Designing a minibinder against a PaaX-like repressor domain

The target is the transcriptional repressor PaaX-like central Cas2-like domain-containing protein from candidate phyla bacteria: MSGSDALNFYKPKTPAQWLIFLAAIGLTLTSPVGTRAFLKELNKHILKSQHDKNIKYESVQLSRALYGLKKRRMIKIRKIGDKTIIELTEKGKRRKLKYDVEHIKIPKQDKWDGKWRMIMFDIPESEKFAREALREKLKNLGFAQFQKSIWIYPYPCENEIDFVTEFFSIAKHVNLITVKIDDDRPLRAEFNL

The starting binder has 63 residues: NKEKEKEALKALEDKDKATKKDTDVFFANGGDADSPETKKAAKELKEAMAELKKKLDEYEASQ

The predicted pose of the binder on its target:
Amino acid sequence: MSGSDALNFYKPKTPAQWLIFLAAIGLTLTSPVGTRAFLKELNKHILKSQHDKNIKYESVQLSRALYGLKKRRMIKIRKIGDKTIIELTEKGKRRKLKYDVEHIKIPKQDKWDGKWRMIMFDIPESEKFAREALREKLKNLGFAQFQKSIWIYPYPCENEIDFVTEFFSIAKHVNLITVKIDDDRPLRAEFNL
Amino acid sequence: NKEKEKEALKALEDKDKATKKDTDVFFANGGDADSPETKKAAKELKEAMAELKKKLDEYEASQ
Repeated sequence: MSGSDALNFYKPKTPAQWLIFLAAIGLTLTSPVGTRAFLKELNKHILKSQHDKNIKYESVQLSRALYGLKKRRMIKIRKIGDKTIIELTEKGKRRKLKYDVEHIKIPKQDKWDGKWRMIMFDIPESEKFAREALREKLKNLGFAQFQKSIWIYPYPCENEIDFVTEFFSIAKHVNLITVKIDDDRPLRAEFNL
Repeated sequence: NKEKEKEALKALEDKDKATKKDTDVFFANGGDADSPETKKAAKELKEAMAELKKKLDEYEASQ
């Protein structure tokens, strides 16, 4: 897990998502668990991780989210000295990855480089659910379907595709290439290029 | 017991430094996750978090 993964999901939408996000980057607090000061400190970390918004959560929302995550064994709360450490469990790490895949987006580009990114896959029938999940994700990411297993996008996306295909454990069946297409008028019309 | 506590607190300090460096490097590189500097900082943070987990496990076992 890297800081870049954490920054890609800077705007979780719920207190539970924020706690998972913060725990993934090593959340440490100095207030006793369950106190008002502890919950205020949590809000400070949430605010610090927001560059464009000032979302604050009520203490009851944070407390419910914290307790729920602990009860479901998504987080572990550890104490050492006067520090409290909120750690993702293995179950919590898997939930974080699922969240990351659900919210991943390809960054907007100001200028097109004139090249196309083509995704080609030959996924065996034994992995048909992963194949269909990939197709749905490509559609939601804005890819144009050229054939059942050939999808096209105008902007760089290697990191996003690598992440998604690793999550579904099908990366070995998927190839991404960057190409120029001689007659790309229909594709350019589809992407308003 | 006290030795294990000191070791865990040191590992926590090292993890906090690695967290700050990872964040600072990421923003210094315009949010580019693929830059060598960002990748190195992320790897160092991952290693520091693993060491912290190890020391916390040892400390808790010593209680």

The site spans the target's strands around Arg78, Ile80 and Ile85, a helix and loop from Ala24 to Thr28, and residues near His51 and the N-terminus. The binder meets it with two helices and their connecting loop. All structures and shifts in binding described here are computed predictions, with no measurement behind them. Each variant is compared with the parent sequence, meaning the best design so far.

1. Problem: What does Leu56→Phe do in the binder's second helix? Solution: The variant ranks far worse. Leucine rests against target Arg78, Ile80 and Ile85, whereas with phenylalanine the binder cannot be placed reliably. The ring may be too bulky for this spot.

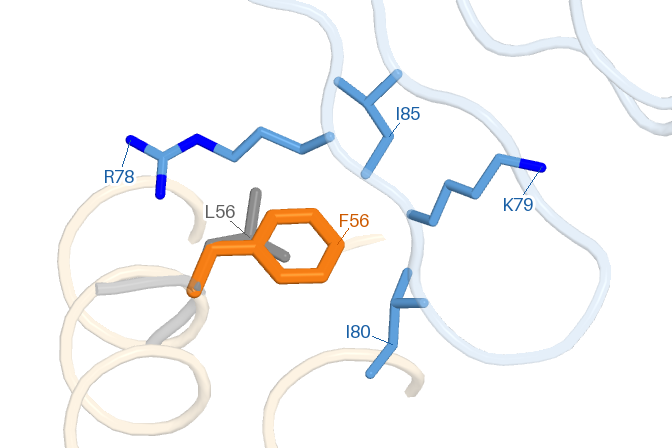
Binder Leu56→Phe is overlaid on the earlier pose near target Arg78, Lys79, Ile80 and Ile85, with the old side chain gray, the new one orange and the target blue. The close-ups each come from a single predicted structure, whose polar contacts are dashed; some don't hold up in repeat predictions, and the text doesn't count them.

2. Problem: How does Leu56→Asp fare? Solution: It also ranks far worse, and its placement is uncertain. Although target Arg78 is nearby, a short, charged side chain probably cannot replace leucine's hydrophobic contact with the two isoleucines.

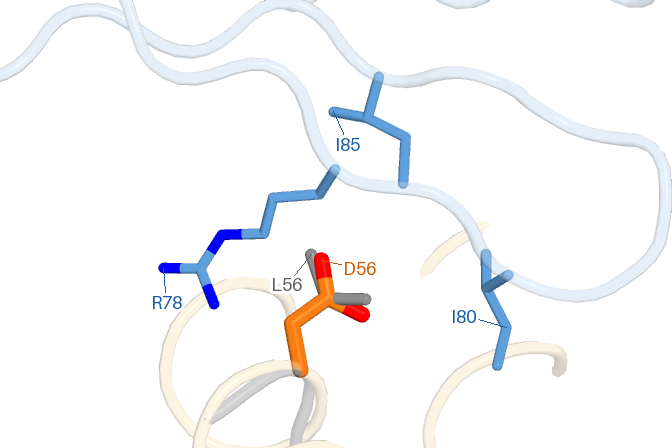
Binder Leu56→Asp is overlaid on the earlier pose beside target Arg78, Ile80 and Ile85.

3. Problem: What follows from Lys46→Leu, also in the second helix? Solution: The design ranks far worse. The lysine has no consistent partner on the target, yet the leucine variant yields no dependable binding arrangement. The contacts do not explain this.

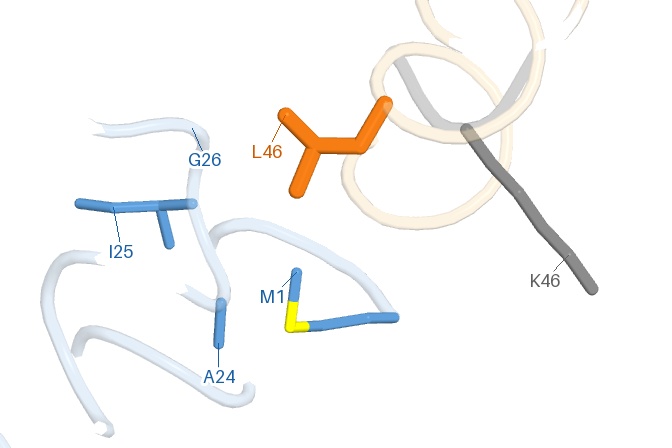
Binder Lys46→Leu is overlaid on the earlier pose near target Met1, Ala24, Ile25 and Gly26.

4. Problem: What happens when Asp57→Lys reverses a charge on that helix? Solution: This variant ranks worse. Aspartate forms a salt bridge with target Arg78, which lysine would be expected to repel. That remains an inference, since the new complex is not modelled with confidence.

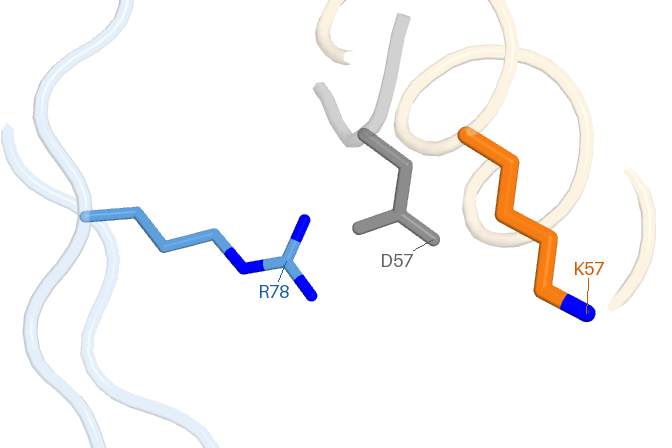
Binder Asp57→Lys is shown with target Arg78.

5. Problem: How does Phe27→His affect the design? Solution: It ranks better and becomes the parent sequence. Phenylalanine, in the first helix, lies against target His51, while histidine holds no lasting contact. Binder Lys15 also stops packing against target Gly26. A smaller, more polar ring may suit the position, but these contacts do not account for the gain.

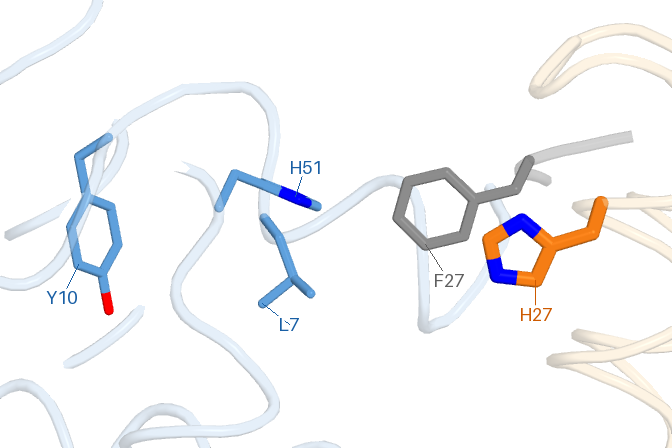
Binder Phe27→His is shown with target Leu7, Tyr10 and His51.

6. Problem: What comes of Asp22→Arg in the first helix? Solution: The variant ranks better, so arginine is carried forward. Aspartate's hydrogen bond to target Ser4 disappears and arginine finds no regular partner, but the binder shifts position. Binder Lys15 regains target Gly26, binder Asp16 hydrogen-bonds to target Thr28, and binder Phe26 meets target His51, while binder Ala8 leaves target Ile80. The benefit may come from this repositioning.

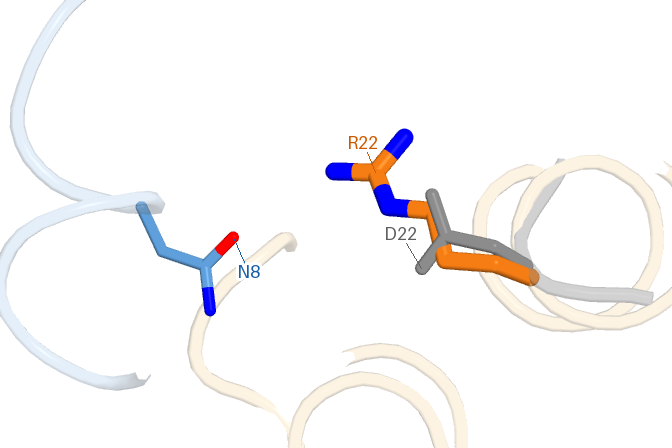
Binder Asp22→Arg is shown near target Asn8, with the old binder overlaid on the new pose.

7. Problem: What is the effect of His27→Ser? Solution: The result ranks worse. In the current parent sequence, His27 packs against target His51 and hydrogen-bonds to both that residue and the backbone of target Lys48. Serine, probably too short, keeps none of this. Binder Leu45 and Met49 also lose target Ile25 and Ala24, respectively, though binder Ala8 returns to target Ile80.

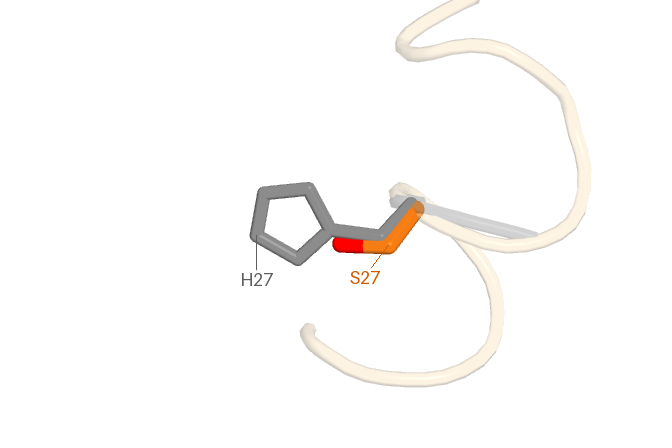
Binder His27→Ser is shown with the old binder overlaid on the new pose and no target residue near enough to draw.

8. Problem: How does Leu56→Phe perform in the current parent sequence? Solution: Again it ranks far worse. This time the ring is seen to keep leucine's partners, target Arg78, Ile80 and Ile85, and to add Lys79. Those contacts do not explain the loss, though a poor fit of the larger side chain is plausible.

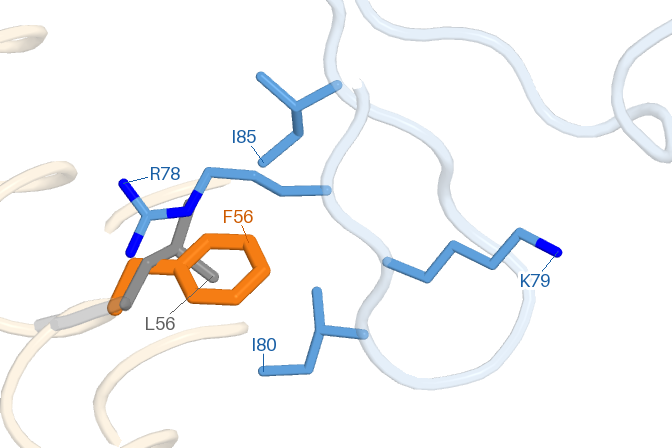
Binder Leu56→Phe is shown with target Arg78, Lys79, Ile80 and Ile85.

9. Problem: What does Asp34→Glu do in the binder's loop? Solution: The ranking is about the same, and the parent sequence stays. Aspartate only grazes target Asn8 and Phe9, while the longer glutamate settles against Phe9. Extra reach with the same charge brings no clear benefit.

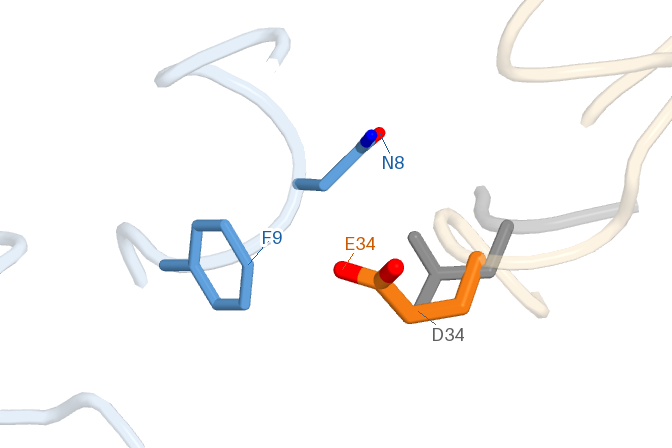
Binder Asp34→Glu is shown with target Asn8 and Phe9.

10. Problem: And Asp34→Asn at the same position? Solution: This one ranks better and is adopted. Where aspartate makes only glancing contact, asparagine packs against target Leu7 and Phe9 and hydrogen-bonds to the backbone of Asn8. Binder Arg22 also gains target Ile25, and binder Lys39 gains target Leu7. A neutral amide, able to donate a hydrogen bond, probably suits this partly hydrophobic loop better than a carboxylate.

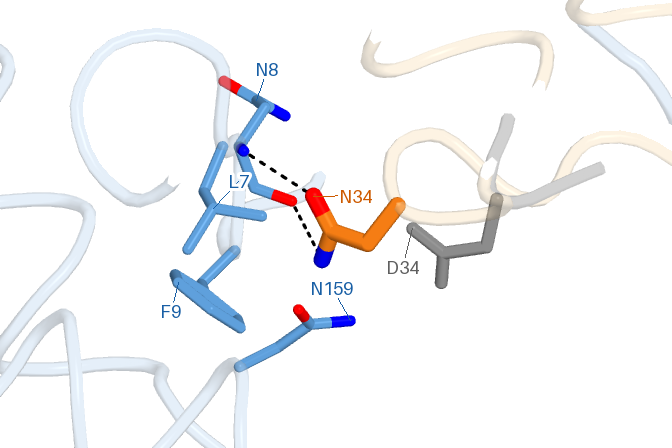
Binder Asp34→Asn is shown with target Leu7, Asn8, Phe9 and Asn159.

11. Problem: Where does Asp57→Tyr leave the design? Solution: It ranks far worse. The salt bridge with target Arg78 gives way to a faint touch from tyrosine. Binder Lys53 trades one like-charged neighbor, target Arg78, for another, target Lys93. Together with the lysine variant, this suggests that the negative charge at position 57 matters.

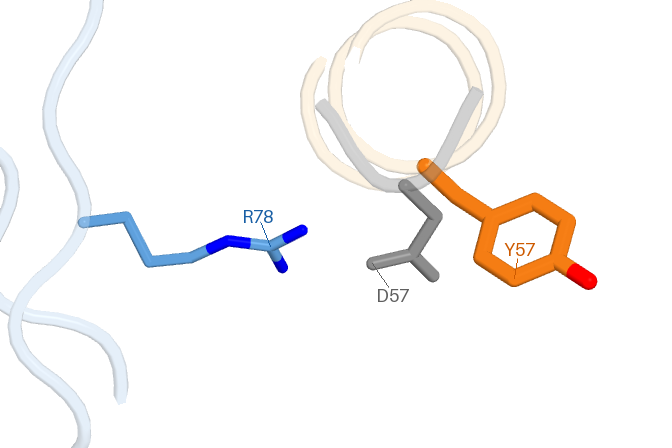
Binder Asp57→Tyr is shown with target Arg78.

12. Problem: What results from Arg22→Ile? Solution: The variant ranks far worse. Arginine lies along target Ile25, whereas isoleucine contacts target Leu7. Binder Asn34 gains a hydrogen bond to target Asn159, but binder Phe26 and His27 both lose target His51. The shorter, branched side chain may disturb how the first helix sits.

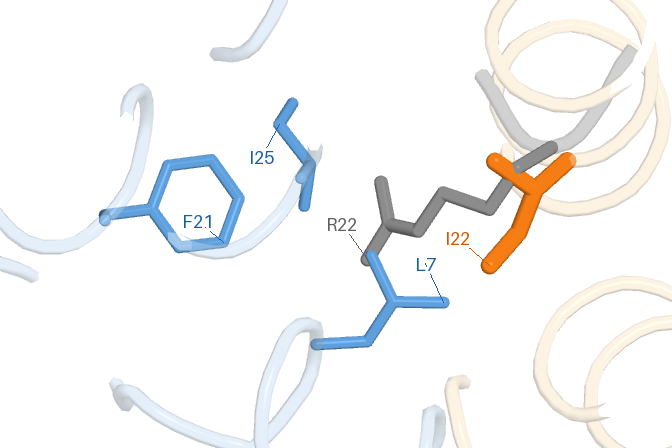
Binder Arg22→Ile is shown with target Leu7, Phe21 and Ile25.

13. Problem: How does the loop respond to Asn34→Ile? Solution: The design ranks worse. Isoleucine retains target Phe9 but gives up Leu7 and the hydrogen bond to the Asn8 backbone, which its side chain cannot form. Binder Arg22 loses target Ile25, and binder Lys39 loses target Leu7. Hydrophobic contact alone seems unable to replace the amide.

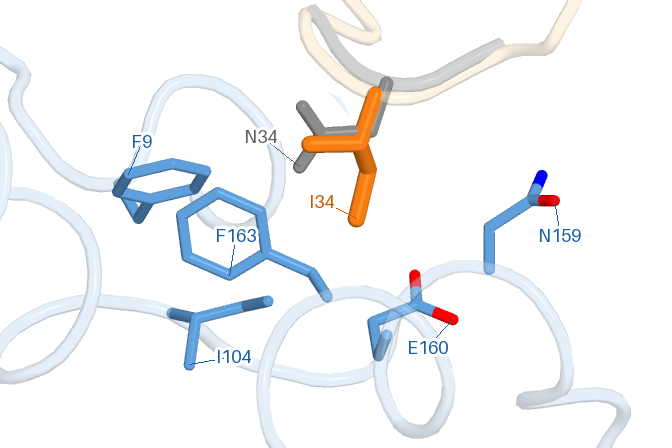
Binder Asn34→Ile is shown with target Phe9, Ile104, Asn159, Glu160 and Phe163, with the old binder overlaid on the new pose.

14. Problem: What does Lys39→Pro do early in the second helix? Solution: It ranks far worse. Contact at this position moves from target Leu7 to Met1. Binder Ala8 picks up target Ile80, but binder Phe26 and His27 part from target His51. Proline restricts the backbone and lacks an amide hydrogen, so it may distort the helix and displace nearby contacts.

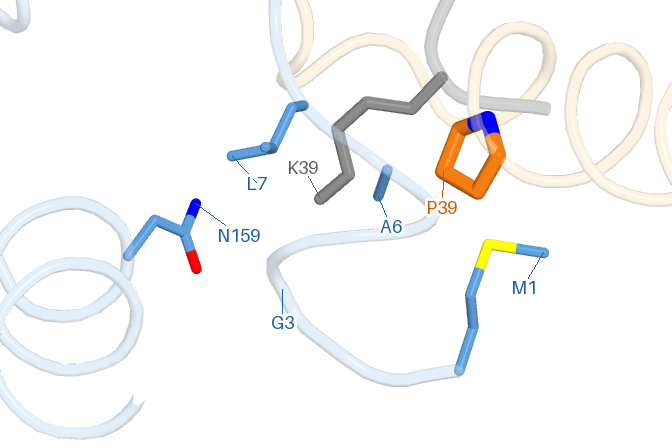
Binder Lys39→Pro is shown with target Met1, Gly3, Ala6, Leu7 and Asn159.

15. Problem: How does Lys39→His compare? Solution: It ranks better and joins the parent sequence. Histidine keeps lysine's contact with target Leu7, adds Ala6, and hydrogen-bonds to the backbone of Gly3. A ring that both packs and hydrogen-bonds appears well matched to the target's N-terminal segment.

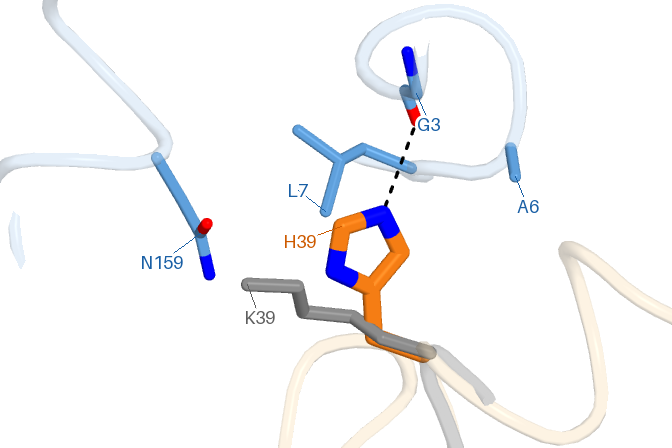
Binder Lys39→His is shown with target Gly3, Ala6, Leu7 and Asn159.

16. Problem: What is the outcome of His27→Lys? Solution: The variant ranks far worse. Histidine's hydrogen bonds to target His51 and the Lys48 backbone vanish, as does its packing, and lysine makes no stable contact. Binder Met49 loses target Ile25, while binder Leu52 gains target Ile85. A flexible, positive side chain is probably a poor substitute for the compact polar ring.

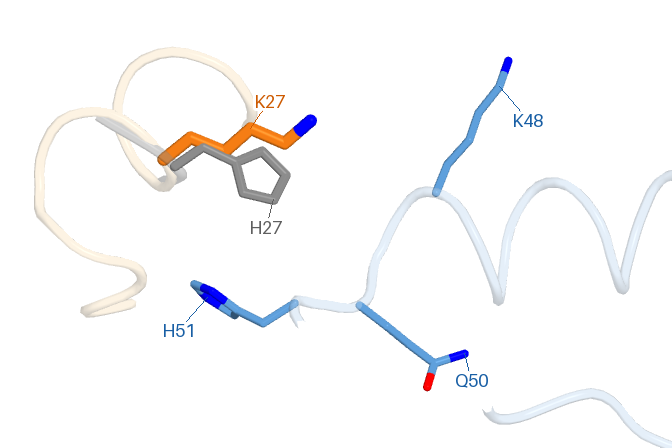
Binder His27→Lys is shown with target Lys48, Gln50 and His51.

The best design overall carries Asp22→Arg, Phe27→His, Asp34→Asn and Lys39→His. It ranks far better than the starting binder, and its interface is predicted with confidence.

Its sequence is: NKEKEKEALKALEDKDKATKKRTDVFHANGGDANSPETHKAAKELKEAMAELKKKLDEYEASQ

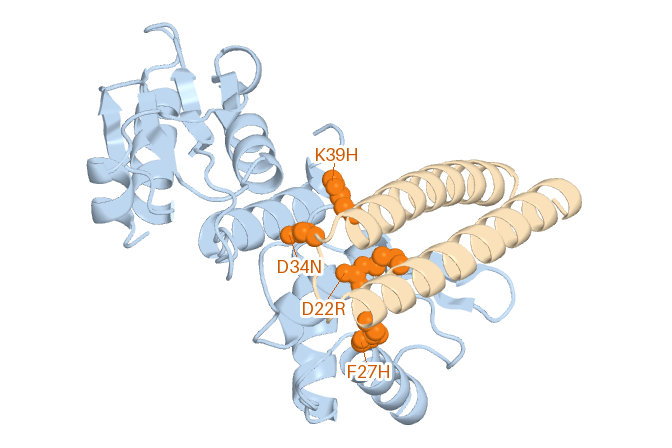
The final complex shows the target in pale blue, the binder in pale orange, and side chains that differ from the start as orange spheres.

What does this target want from a binder? At its strands, the predictions favor leucine at binder position 56, against target Arg78 and Ile80, and an acidic residue at 57 to pair with Arg78. Binder Leu9, Leu12 and Tyr59 add packing on the target's isoleucines, and binder Glu60 adds another salt bridge, though none of these is varied here. Around target Ala24 to Thr28, the model likewise places binder Leu45 and Met49 for packing, and Lys15 and Asp16 for hydrogen bonds.

Elsewhere the predictions favor side chains that combine packing with polar chemistry: histidine at binder position 27 for target Lys48 and His51, asparagine at 34 for target Leu7 and Asn8, and histidine at 39 for target Gly3, Ala6 and Leu7. They also prefer arginine at 22, beside target Ile25. They argue against phenylalanine or aspartate at 56, lysine or tyrosine at 57, serine or lysine at 27, isoleucine at 22 or 34, proline at 39, and leucine at 46.